User: I want to understand what makes a binder better against this target, a VOC domain-containing protein from Alphaproteobacteria. The other chain is a 90-residue minibinder, the starting design.
Target: MAKIKHIAIVTMDPPKLAEFYTKVFDMKILHQSKGGATYLTDGYLNVALLPNKAEGKPNGLNHFGFEIEDQEEIAKRIVKFGINPPAPRPRNRPYAEKRGCDPEGNNFDLSVHGFQQVEYEADRERGVKRV
Starting binder: GETYSEGPSRLYDEMLEAAKTPEAREAAFDYFIIVGQQDDSYANPGKKAVPFSEEYIEELFAEIAKYFSPEEVARFRARLNEIKEAARRQ

Predicted starting complex, target first:
């Protein structure tokens, strides 16, 4: 069963916007990247607050993501619905393997690993001890 | 649809190939996250690519200059200019 596990919001000031969600809804900061993104969770969803770095790009809700069990099954269903199959994300993405859009062009990410893991693989390896 | 790496994805691949240190890889990855998540046109024929702001371009090159040679930074800037030219021709 697919579950919505990711929401992305484009904003001019991710740390300032994160303060609202942490203070009003008790969300937790999972990670703040050097590039200026802040990643939040409520224990169920991952919320990415992404700095707007493009001229003329609107701020606001940008895309969402499904945690799914099987990428190929979902791709077949999308194609059967008459939509282009999801495309692979560029290499070394930590959260989602593919991206698609719905019939009205709303973007979504697809992940079999969930969106609760916001760390880079390298950061997790440096923080995990084998003892 | 999309059969190539988009211009930003090619630049990211070049930075990763050139990176000699974990810090250089993290710098490239951090900026690629921003690029990749801002490319609304990826696998989406209903959306257009939106160019990076000049302010971001300068931030990018100020940061990567710390971890790459001047020749590498010049090559990355030339690649970014190609991406900007391609976006204008849409």
């Amino acid at each position: 069963m697919a579950k919505i596990k990711h929401i992305a919001i484009v904003t001019m000031d991710p740390p300032k916007l994160a303060e609202f969600y942490t203070k009003v809804f008790d969300m937790k900061i999972l990670h703040q990247s050097k590039g200026g993104a802040t990643y939040l969770t409520d224990g169920y969803l991952n919320v990415a607050l992404l700095p707007n770095k493009a001229e003329g790009k609107p701020n606001g809700l940008n895309h969402f993501g499904f945690e799914i069990e099987d990428q190929e099954e979902i791709a077949k269903r999308i194609v059967k619905f008459g939509i282009n199959p999801p495309a692979p994300r560029p290499r070394n993405r930590p959260y989602a393997e593919k991206r698609g859009c719905d019939p009205e062009g709303n973007n979504f990410d697809l992940s079999v690993h969930g969106f609760q893991q916001v760390e880079y693989e390298a950061d997790r390896e440096r923080g995990v001890k084998r003892v | 649809g999309e059969t190539y790496s988009e211009g930003p994805s090619r630049l990211y691949d070049e930075m990763l190939e050139a990176a000699k240190t974990p810090e250089a890889r993290e710098a490239a990855f951090d900026y690629f996250i921003i690029v990749g998540q801002q490319d609304d046109s990826y696998a989406n024929p209903g959306k257009k690519a939106v160019p990076f702001s000049e302010e971001y371009i300068e931030e990018l090159f100020a940061e990567i200059a710390k971890y790459f040679s001047p020749e590498e930074v010049a090559r990355f800037r030339a690649r970014l200019n190609e991406i900007k030219e391609a976006a204008r021709r849409q």
Where does the binder sit?

Expert: On a site made of strands and loops. One target loop runs from Asn52 to Pro58 and includes Lys53, Ala54, Glu55, Gly56 and Lys57. A second loop runs from Ala87 to Arg93 and is rich in arginine and proline. The site also takes in strand residues such as Asn62, Arg99 and Asn107. The binder covers this mainly with helix 2, the long loop after it, and helix 3. Both the structures and the binding changes are computed, by a model that scores predicted interfaces; nothing here is measured.

User: Could D30Y, P51L, F52L and Y56F together weaken the interaction with the target?

Expert: Unlikely; the model expects them to strengthen it, so all four are carried forward. In helix 2, Asp30 hydrogen-bonds the backbone of the target's Lys34; Tyr30 instead lies against Lys34 and Gly35. In the loop, residue 51 keeps its backbone pairing with the target's Glu55, and residue 52 stays loosely near Lys53, Ala54 and Glu55. Phe56, in helix 3, still covers Lys53. The pose also shifts, and the binder's Asp13 gains a salt bridge with the target's Arg91. Tyr30's larger surface may help, but the four substitutions can't be separated.

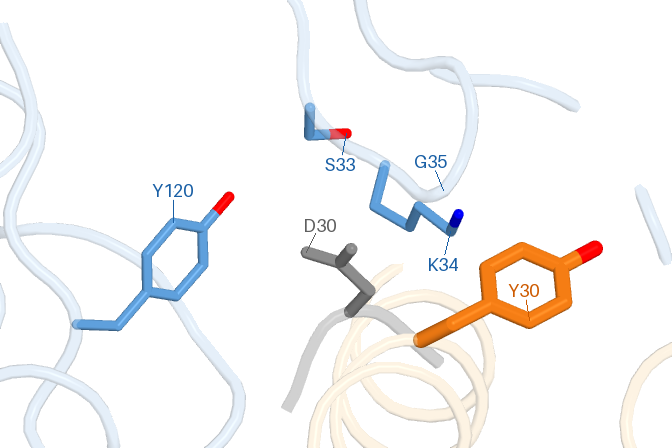
D30Y beside the target's Lys34 and Gly35, with the old side chain gray, the new one orange and the target's residues blue. In every panel, a dashed line is a polar contact in that particular model; only those that persist from model to model count as bonds in the text.

User: If you can, please tell me: with the V50W variant, does the binder become less sticky toward the target?

Expert: No, it is predicted to become stickier, and Trp50 joins the running best. Val50, in the loop before helix 3, touches only the target's Ala54. Trp50 reaches Ala54, Gly56, Lys57 and Pro58. The likely reason is size: a broad aromatic side chain covers more of this target loop. The gain comes even though the binder's Phe29 loses contacts with Tyr120, Ala122 and Arg130.

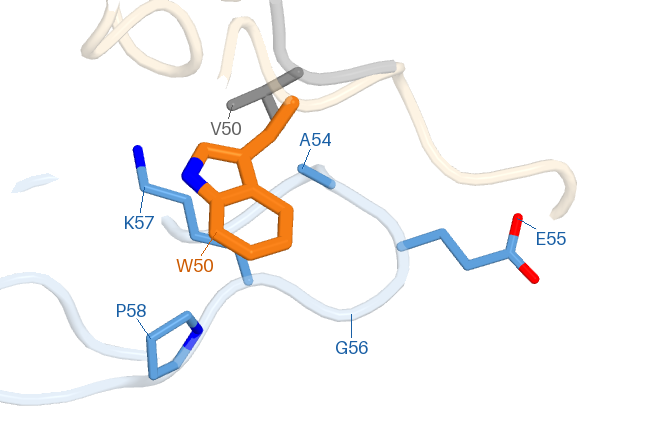
V50W at the target loop containing Ala54, Gly56, Lys57 and Pro58.

User: Would you keep the variant with L16D, Q37E, W50A and L51P, or drop it?

Expert: Drop it; predicted binding suffers. In helix 1, Leu16 rests on the target's Lys129, while Asp16 only comes near Arg126. In helix 2, Gln37 touches Pro51 and its backbone hydrogen-bonds Lys57; Glu37 keeps neither. Ala50 has only loose contact where Trp50 had a broad one, while Pro51 preserves the backbone pairing with Glu55. Since V50W helped by itself, undoing it probably contributes here, but the other shares are unknown.

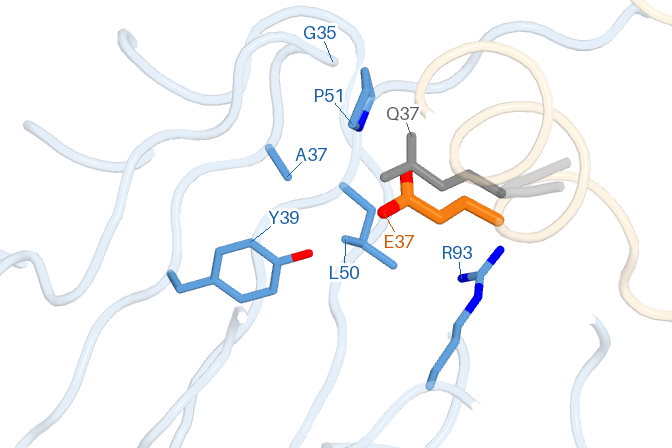
Q37E in helix 2, near the target's Tyr39, Leu50, Pro51 and Arg93.

User: Say we engineered P8L into the binder. Gain, loss, or no real change in binding?

Expert: A predicted gain, so Leu8 is carried forward. Pro8, in helix 1, sits loosely near the target's Asn92, and Leu8 has no lasting contact at all. Elsewhere, the binder's Phe29 and Ile33 now meet the target's Tyr120, while Leu16 lets go of Lys129 and Ile34 of Lys53. These contacts don't clearly explain the gain.

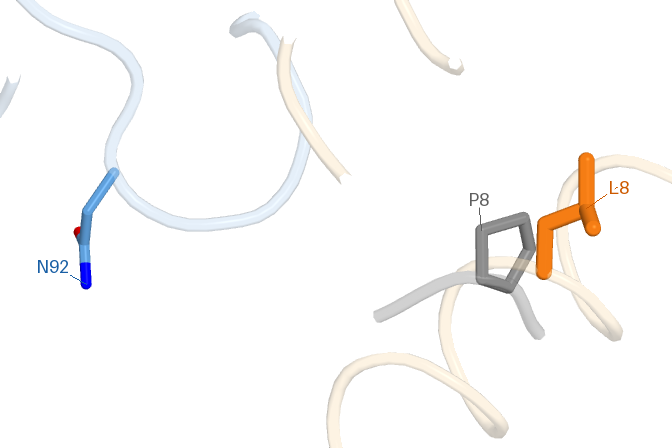
P8L in helix 1, with the target's Asn92.

User: Is S53Q a neutral change as far as binding goes?

Expert: No, it's predicted to be detrimental, and Ser53 stays. This loop residue pairs backbone to backbone with the target's Lys53 and touches Ala54. Gln53 keeps both, adds contacts with Lys53 and Glu55, and its side chain hydrogen-bonds the backbone of Ala54. Yet the binder's Glu59 loses its salt bridge with Lys53. Perhaps the bulkier side chain disturbs that charge pair, which would outweigh the local additions.

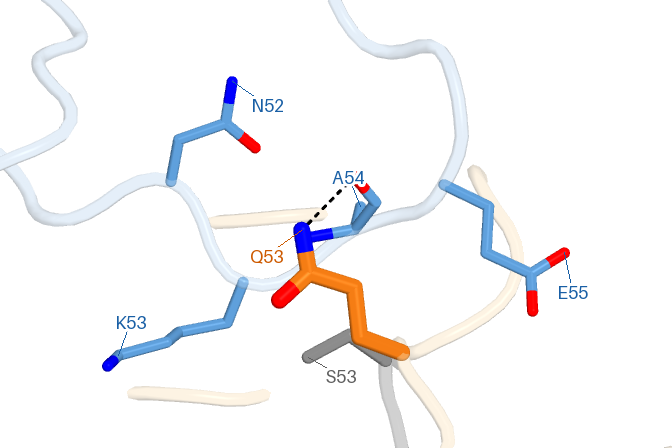
S53Q beside the target's Lys53, Ala54 and Glu55.

User: Could F56N weaken the interaction with the target?

Expert: Yes, it likely weakens it, so Phe56 remains. Phe56, in helix 3, lies against the target's Lys53. Asn56 still touches that lysine and hydrogen-bonds both its backbone and its side chain. A plausible reading is that the larger aromatic surface is worth more here than the new polar contacts. The binder's Lys84 also loses its salt bridge with the target's Glu55.

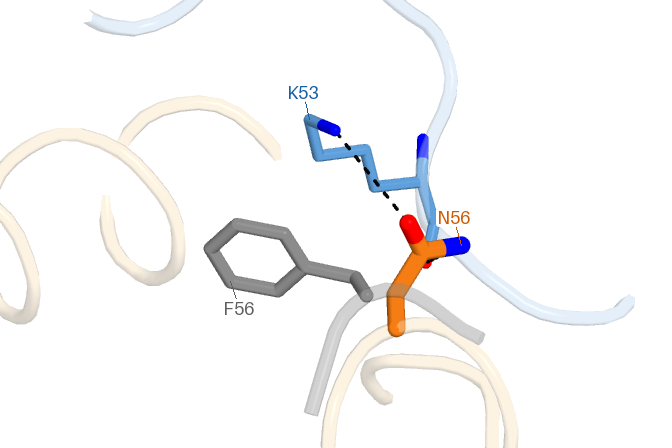
F56N in helix 3, facing the target's Lys53.

User: If you can, please tell me: with the Y31R and Q37M variant, does the binder become less sticky toward the target?

Expert: Yes, far less sticky by prediction, and neither substitution is kept. Residue 31, in helix 2, has no lasting target contact as Tyr or as Arg. Gln37's backbone hydrogen bond to the target's Lys57 disappears, and Met37 lies against Arg93 instead. The pose shifts: the binder's Gln38 loses its grip on Lys53, and Tyr42 leaves Arg89. The pair can't be split from this result.

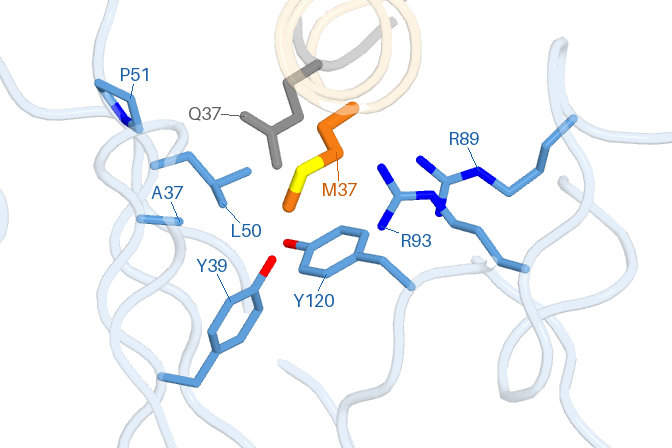
Q37M in helix 2, around the target's Leu50, Pro51 and Arg93.

User: Would you keep the Q38T variant or drop it?

Expert: Drop it; binding is expected to suffer. Gln38, in helix 2, uses its side chain to hydrogen-bond the backbones of the target's Pro51 and Lys53, and it touches Lys53 and Ala54. Thr38 keeps contact with Lys53 and gains a backbone hydrogen bond to Lys57, but loses both side-chain bonds. Threonine is probably too short for them. The Glu59 to Lys53 salt bridge goes too.

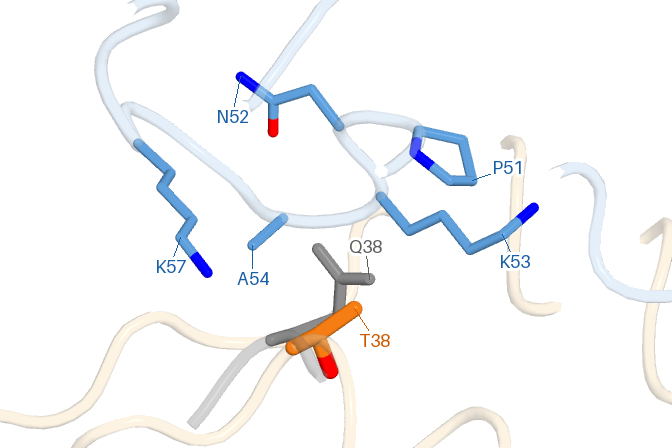
Q38T near the target's Pro51, Lys53, Ala54 and Lys57.

User: Say we engineered E59P into the binder. Gain, loss, or no real change in binding?

Expert: A predicted loss, so Glu59 stays. From helix 3, Glu59 forms a salt bridge with the target's Lys53; Pro59 touches nothing on the target. Losing a negative charge opposite a lysine is the likely reason. The binder's Phe29 and Ile33 also part from Tyr120, although Gln38 gains a hydrogen bond to the backbone of Ala54.

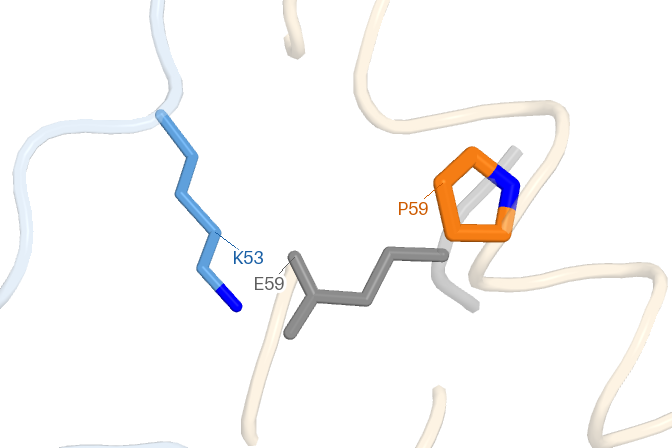
E59P in helix 3, opposite the target's Lys53.

User: Is Y12R a neutral change as far as binding goes?

Expert: No, it's predicted to be strongly detrimental, and Tyr12 is retained. Tyr12, in helix 1, lies against the target's Arg91. With Arg12 the model finds no binding arrangement it trusts, so there are no new contacts to read. Placing one positive charge against another probably repels.

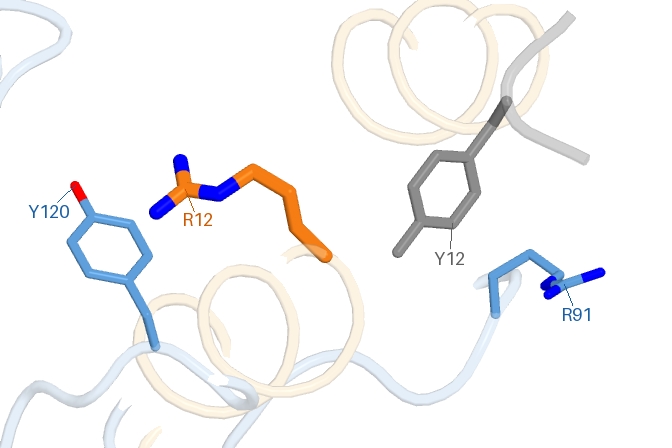
Y12R laid onto the earlier design's pose, near the target's Arg91 and Tyr120.

User: Could Q38N, N44P, K47E and L52M together weaken the interaction with the target?

Expert: Yes, the model expects a large weakening, and none is kept. Asn38 touches Lys53 but loses Gln38's hydrogen bonds. In the loop, Asn44 hydrogen-bonds the target's Asn107 and the backbone of Gly105; Pro44 keeps only contact with Cys101 and Asn107. Glu47 loses Lys47's loose approach to Gly105 and Asn107, while residue 52 hardly changes. The binder's Asp40 also loses its bonds to Asn62 and Asn107. Q38T was harmful alone, so a shorter residue 38 may contribute, but the rest can't be apportioned.

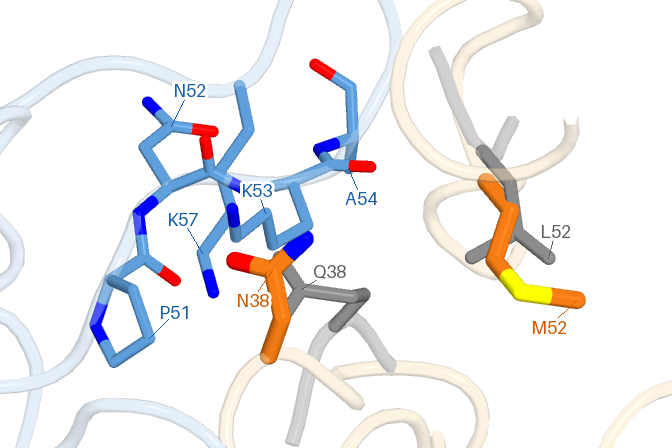
Q38N and L52M near the target's Pro51, Lys53, Ala54 and Lys57.

User: If you can, please tell me: with the A28L and Q37M variant, does the binder become less sticky toward the target?

Expert: Yes, much less sticky by prediction, so both are left out. Residue 28, in helix 2, has no lasting target contact before or after. Gln37 loses its backbone hydrogen bond to Lys57, and Met37 finds nothing in its place. The pose shifts, and the binder's Asn44 drops its bond to the backbone of Gly105. The contacts don't show which substitution sets this off.

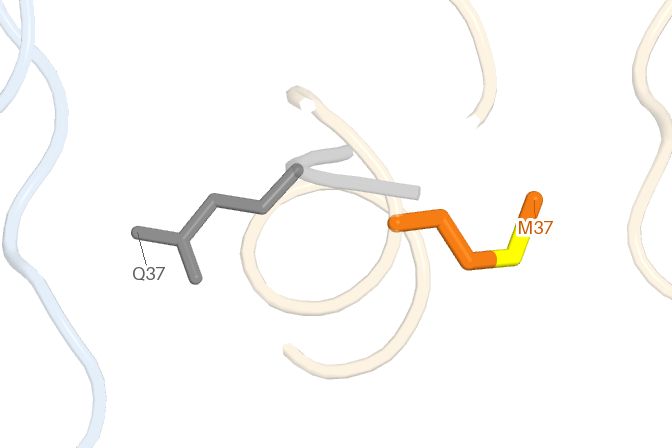
Q37M with the old binder laid onto the new pose, where no target residue lies close enough to be drawn.

User: Would you keep the D40A and K84D variant or drop it?

Expert: Drop it; predicted binding suffers. In the loop after helix 2, Asp40 hydrogen-bonds the target's Asn62 through its side chain and Asn107 through its backbone. Ala40 only hovers near Arg99 and Asn107. In helix 4, Lys84 forms a salt bridge with the target's Glu55, which Asp84 cannot. Both changes remove suitable polar or charged partners, a likely cause, though their shares are unknown.

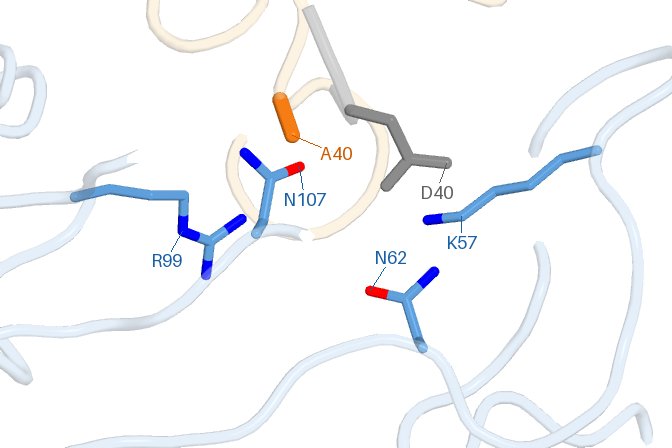
D40A near the target's Asn62, Arg99 and Asn107.

User: Say we engineered I33Y and Q37Y into the binder. Gain, loss, or no real change in binding?

Expert: No real change is predicted, so the running best stands without them. In helix 2, Ile33 touches the target's Arg93 and Tyr120; Tyr33 keeps only Arg93. Tyr37 retains the backbone hydrogen bond to Lys57, touches Ala37, Leu50 and Pro51, and hydrogen-bonds Tyr39. The gains at 37 may be offset by the loss at 33, but the pair doesn't prove it.

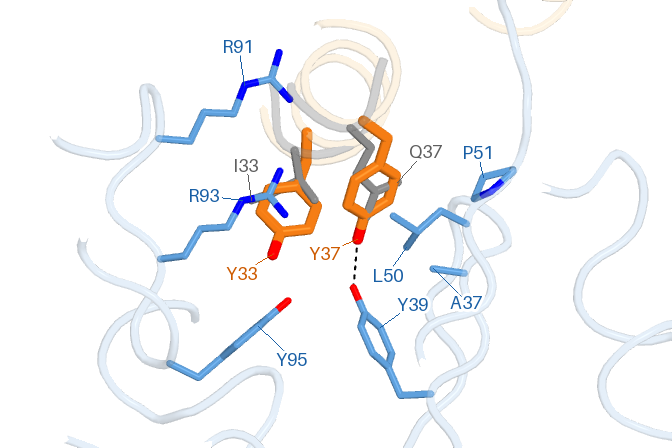
I33Y and Q37Y near the target's Tyr39, Leu50, Pro51 and Arg93.

User: Is the L52V and E59K pair a neutral change as far as binding goes?

Expert: No, it's predicted to be detrimental, and both are dropped. Val52 stays as loosely placed near Lys53, Ala54 and Glu55 as Leu52 was. Lys59 loses Glu59's salt bridge with the target's Lys53, and like charges there should repel. That agrees with E59P, though L52V may also contribute.

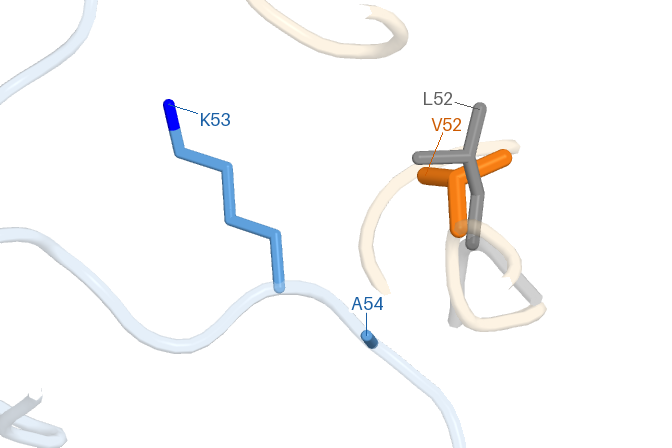
L52V in the loop, near the target's Lys53 and Ala54.

User: Could W50G weaken the interaction with the target?

Expert: Yes, it likely weakens it greatly, and Trp50 stays. Trp50 covers the target's Gly56, Lys57 and Pro58. With Gly50 the model settles on no reliable pose, so new contacts can't be described. Glycine has no side chain to replace that aromatic surface, which is the probable reason.

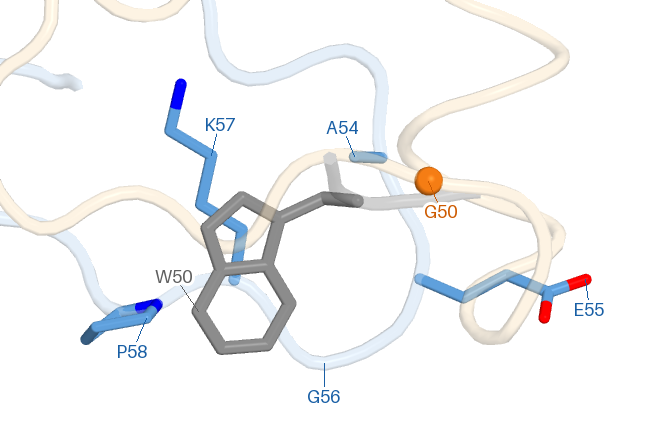
W50G laid onto the earlier design's pose, near the target's Gly56, Lys57 and Pro58.

User: If you can, please tell me: with the E26S, A43L, E59D and R88T variant, does the binder become less sticky toward the target?

Expert: Yes, far less sticky by prediction, and all four are rejected. In helix 2, Glu26 has a salt bridge with the target's Arg126 but sits near the like-charged Asp123; Ser26 hydrogen-bonds Arg126. Leu43, in the loop, extends Ala43's contact with Arg99 to Ala87 and Gly100. Asp59 no longer reaches Lys53, and Thr88, in helix 4, loses Arg88's salt bridge with Glu55. Aspartate is shorter than glutamate, which may explain the lost contact at 59, but not how much of the total it accounts for.

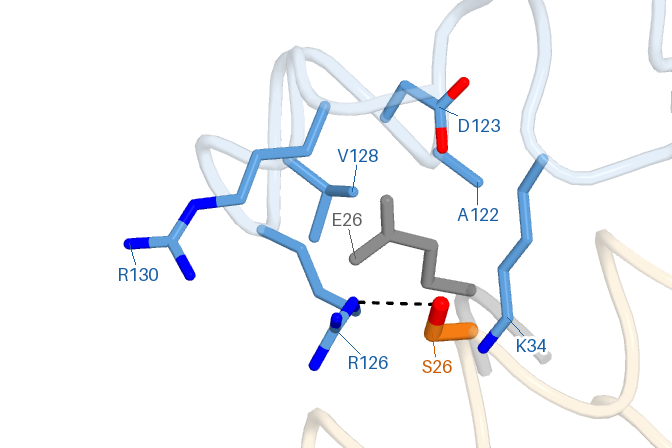
E26S in helix 2, near the target's Asp123 and Arg126.

User: Would you keep the E26H and Y30W variant or drop it?

Expert: Either way; predicted binding doesn't shift, and the running best remains unchanged. His26 exchanges the salt bridge with the target's Arg126 for contact with Glu125. Trp30 covers Lys34 and Gly35, where Tyr30 touches Lys34. The binder's Ile34 gains Lys53, while Phe29 and Ile33 leave Tyr120. Another aromatic at 30 seems tolerated, at least in this pair.

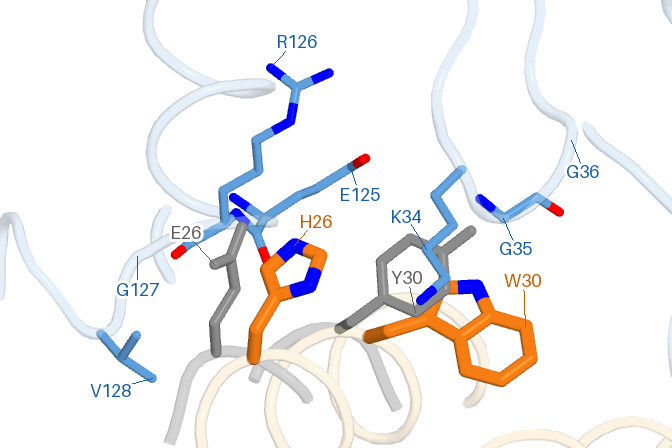
E26H and Y30W near the target's Lys34, Gly35 and Glu125.

User: Say we engineered Y31R and K84R into the binder. Gain, loss, or no real change in binding?

Expert: A predicted gain, and both are carried forward. Arg31 now hydrogen-bonds the backbone of the target's Lys34, where Tyr31 had no lasting contact. In helix 4, Arg84 loses Lys84's salt bridge with Glu55, and the binder's Arg88 loses its own. Ile34 gains contact with Lys53. The new polar bond at 31 is a possible reason, but the two substitutions aren't separated.

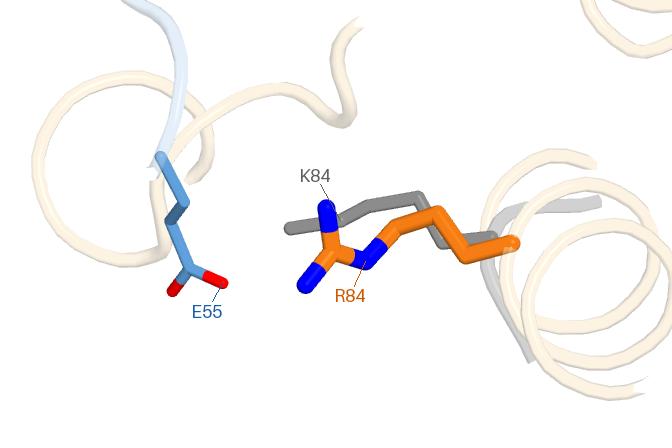
K84R in helix 4, with the target's Glu55.

User: Which design is best overall, and how does it compare with the start?

Expert: This last variant is the best, and it is predicted to bind far better than the starting design. It carries P8L, D30Y, Y31R, V50W, P51L, F52L, Y56F and K84R.
Final binder: GETYSEGLSRLYDEMLEAAKTPEAREAAFYRFIIVGQQDDSYANPGKKAWLLSEEFIEELFAEIAKYFSPEEVARFRARLNEIREAARRQ

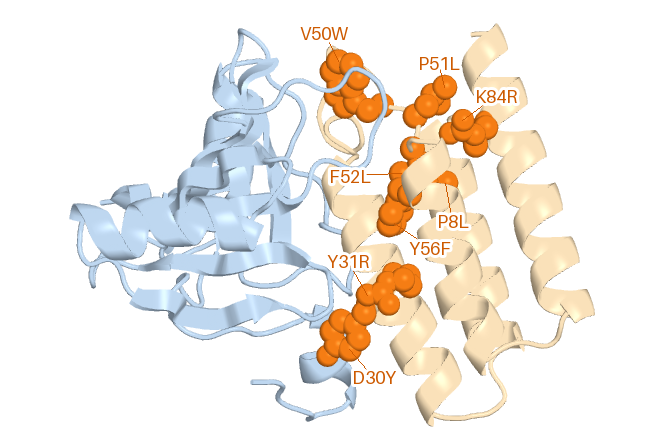
The whole final complex, with the target pale blue, the binder pale orange and the side chains that differ from the start as orange spheres.

User: So what does this target want from a binder?

Expert: The predictions favor a close fit around the target's Lys53 to Pro58 loop. Position 50 wants a large aromatic: Trp helps alone, and Gly is severely harmful. Position 56 favors Phe over Asn against Lys53. Position 59 wants Glu for its charge and reach; Pro fails alone, and Lys and Asp appear only in losing combinations. Position 38 wants Gln, whose side chain reaches the backbones of Pro51 and Lys53; Thr is too small a replacement. Position 53 favors compact Ser over Gln.

Next to the arginine-rich loop, position 12 favors Tyr and should not be Arg. Asp40 and Asn44 offer polar contacts to Asn62, Gly105 and Asn107, and are best kept, though their replacements were tested only in combinations. At 30, an aromatic suits Lys34 and Gly35, again judged from combinations.

Some positions stay open. Met37 appears in two strongly losing pairs, while Tyr37 appears in a neutral one. Arg31 occurs in both a losing and a winning pair, so its value may depend on its surroundings. The salt bridges from helix 4 to Glu55 are absent from the best design, so they don't look essential. Above all, avoid shrinking Trp50, removing Glu59's charge, or trading a well-placed contact for a new hydrogen bond on the assumption that more bonds mean better binding.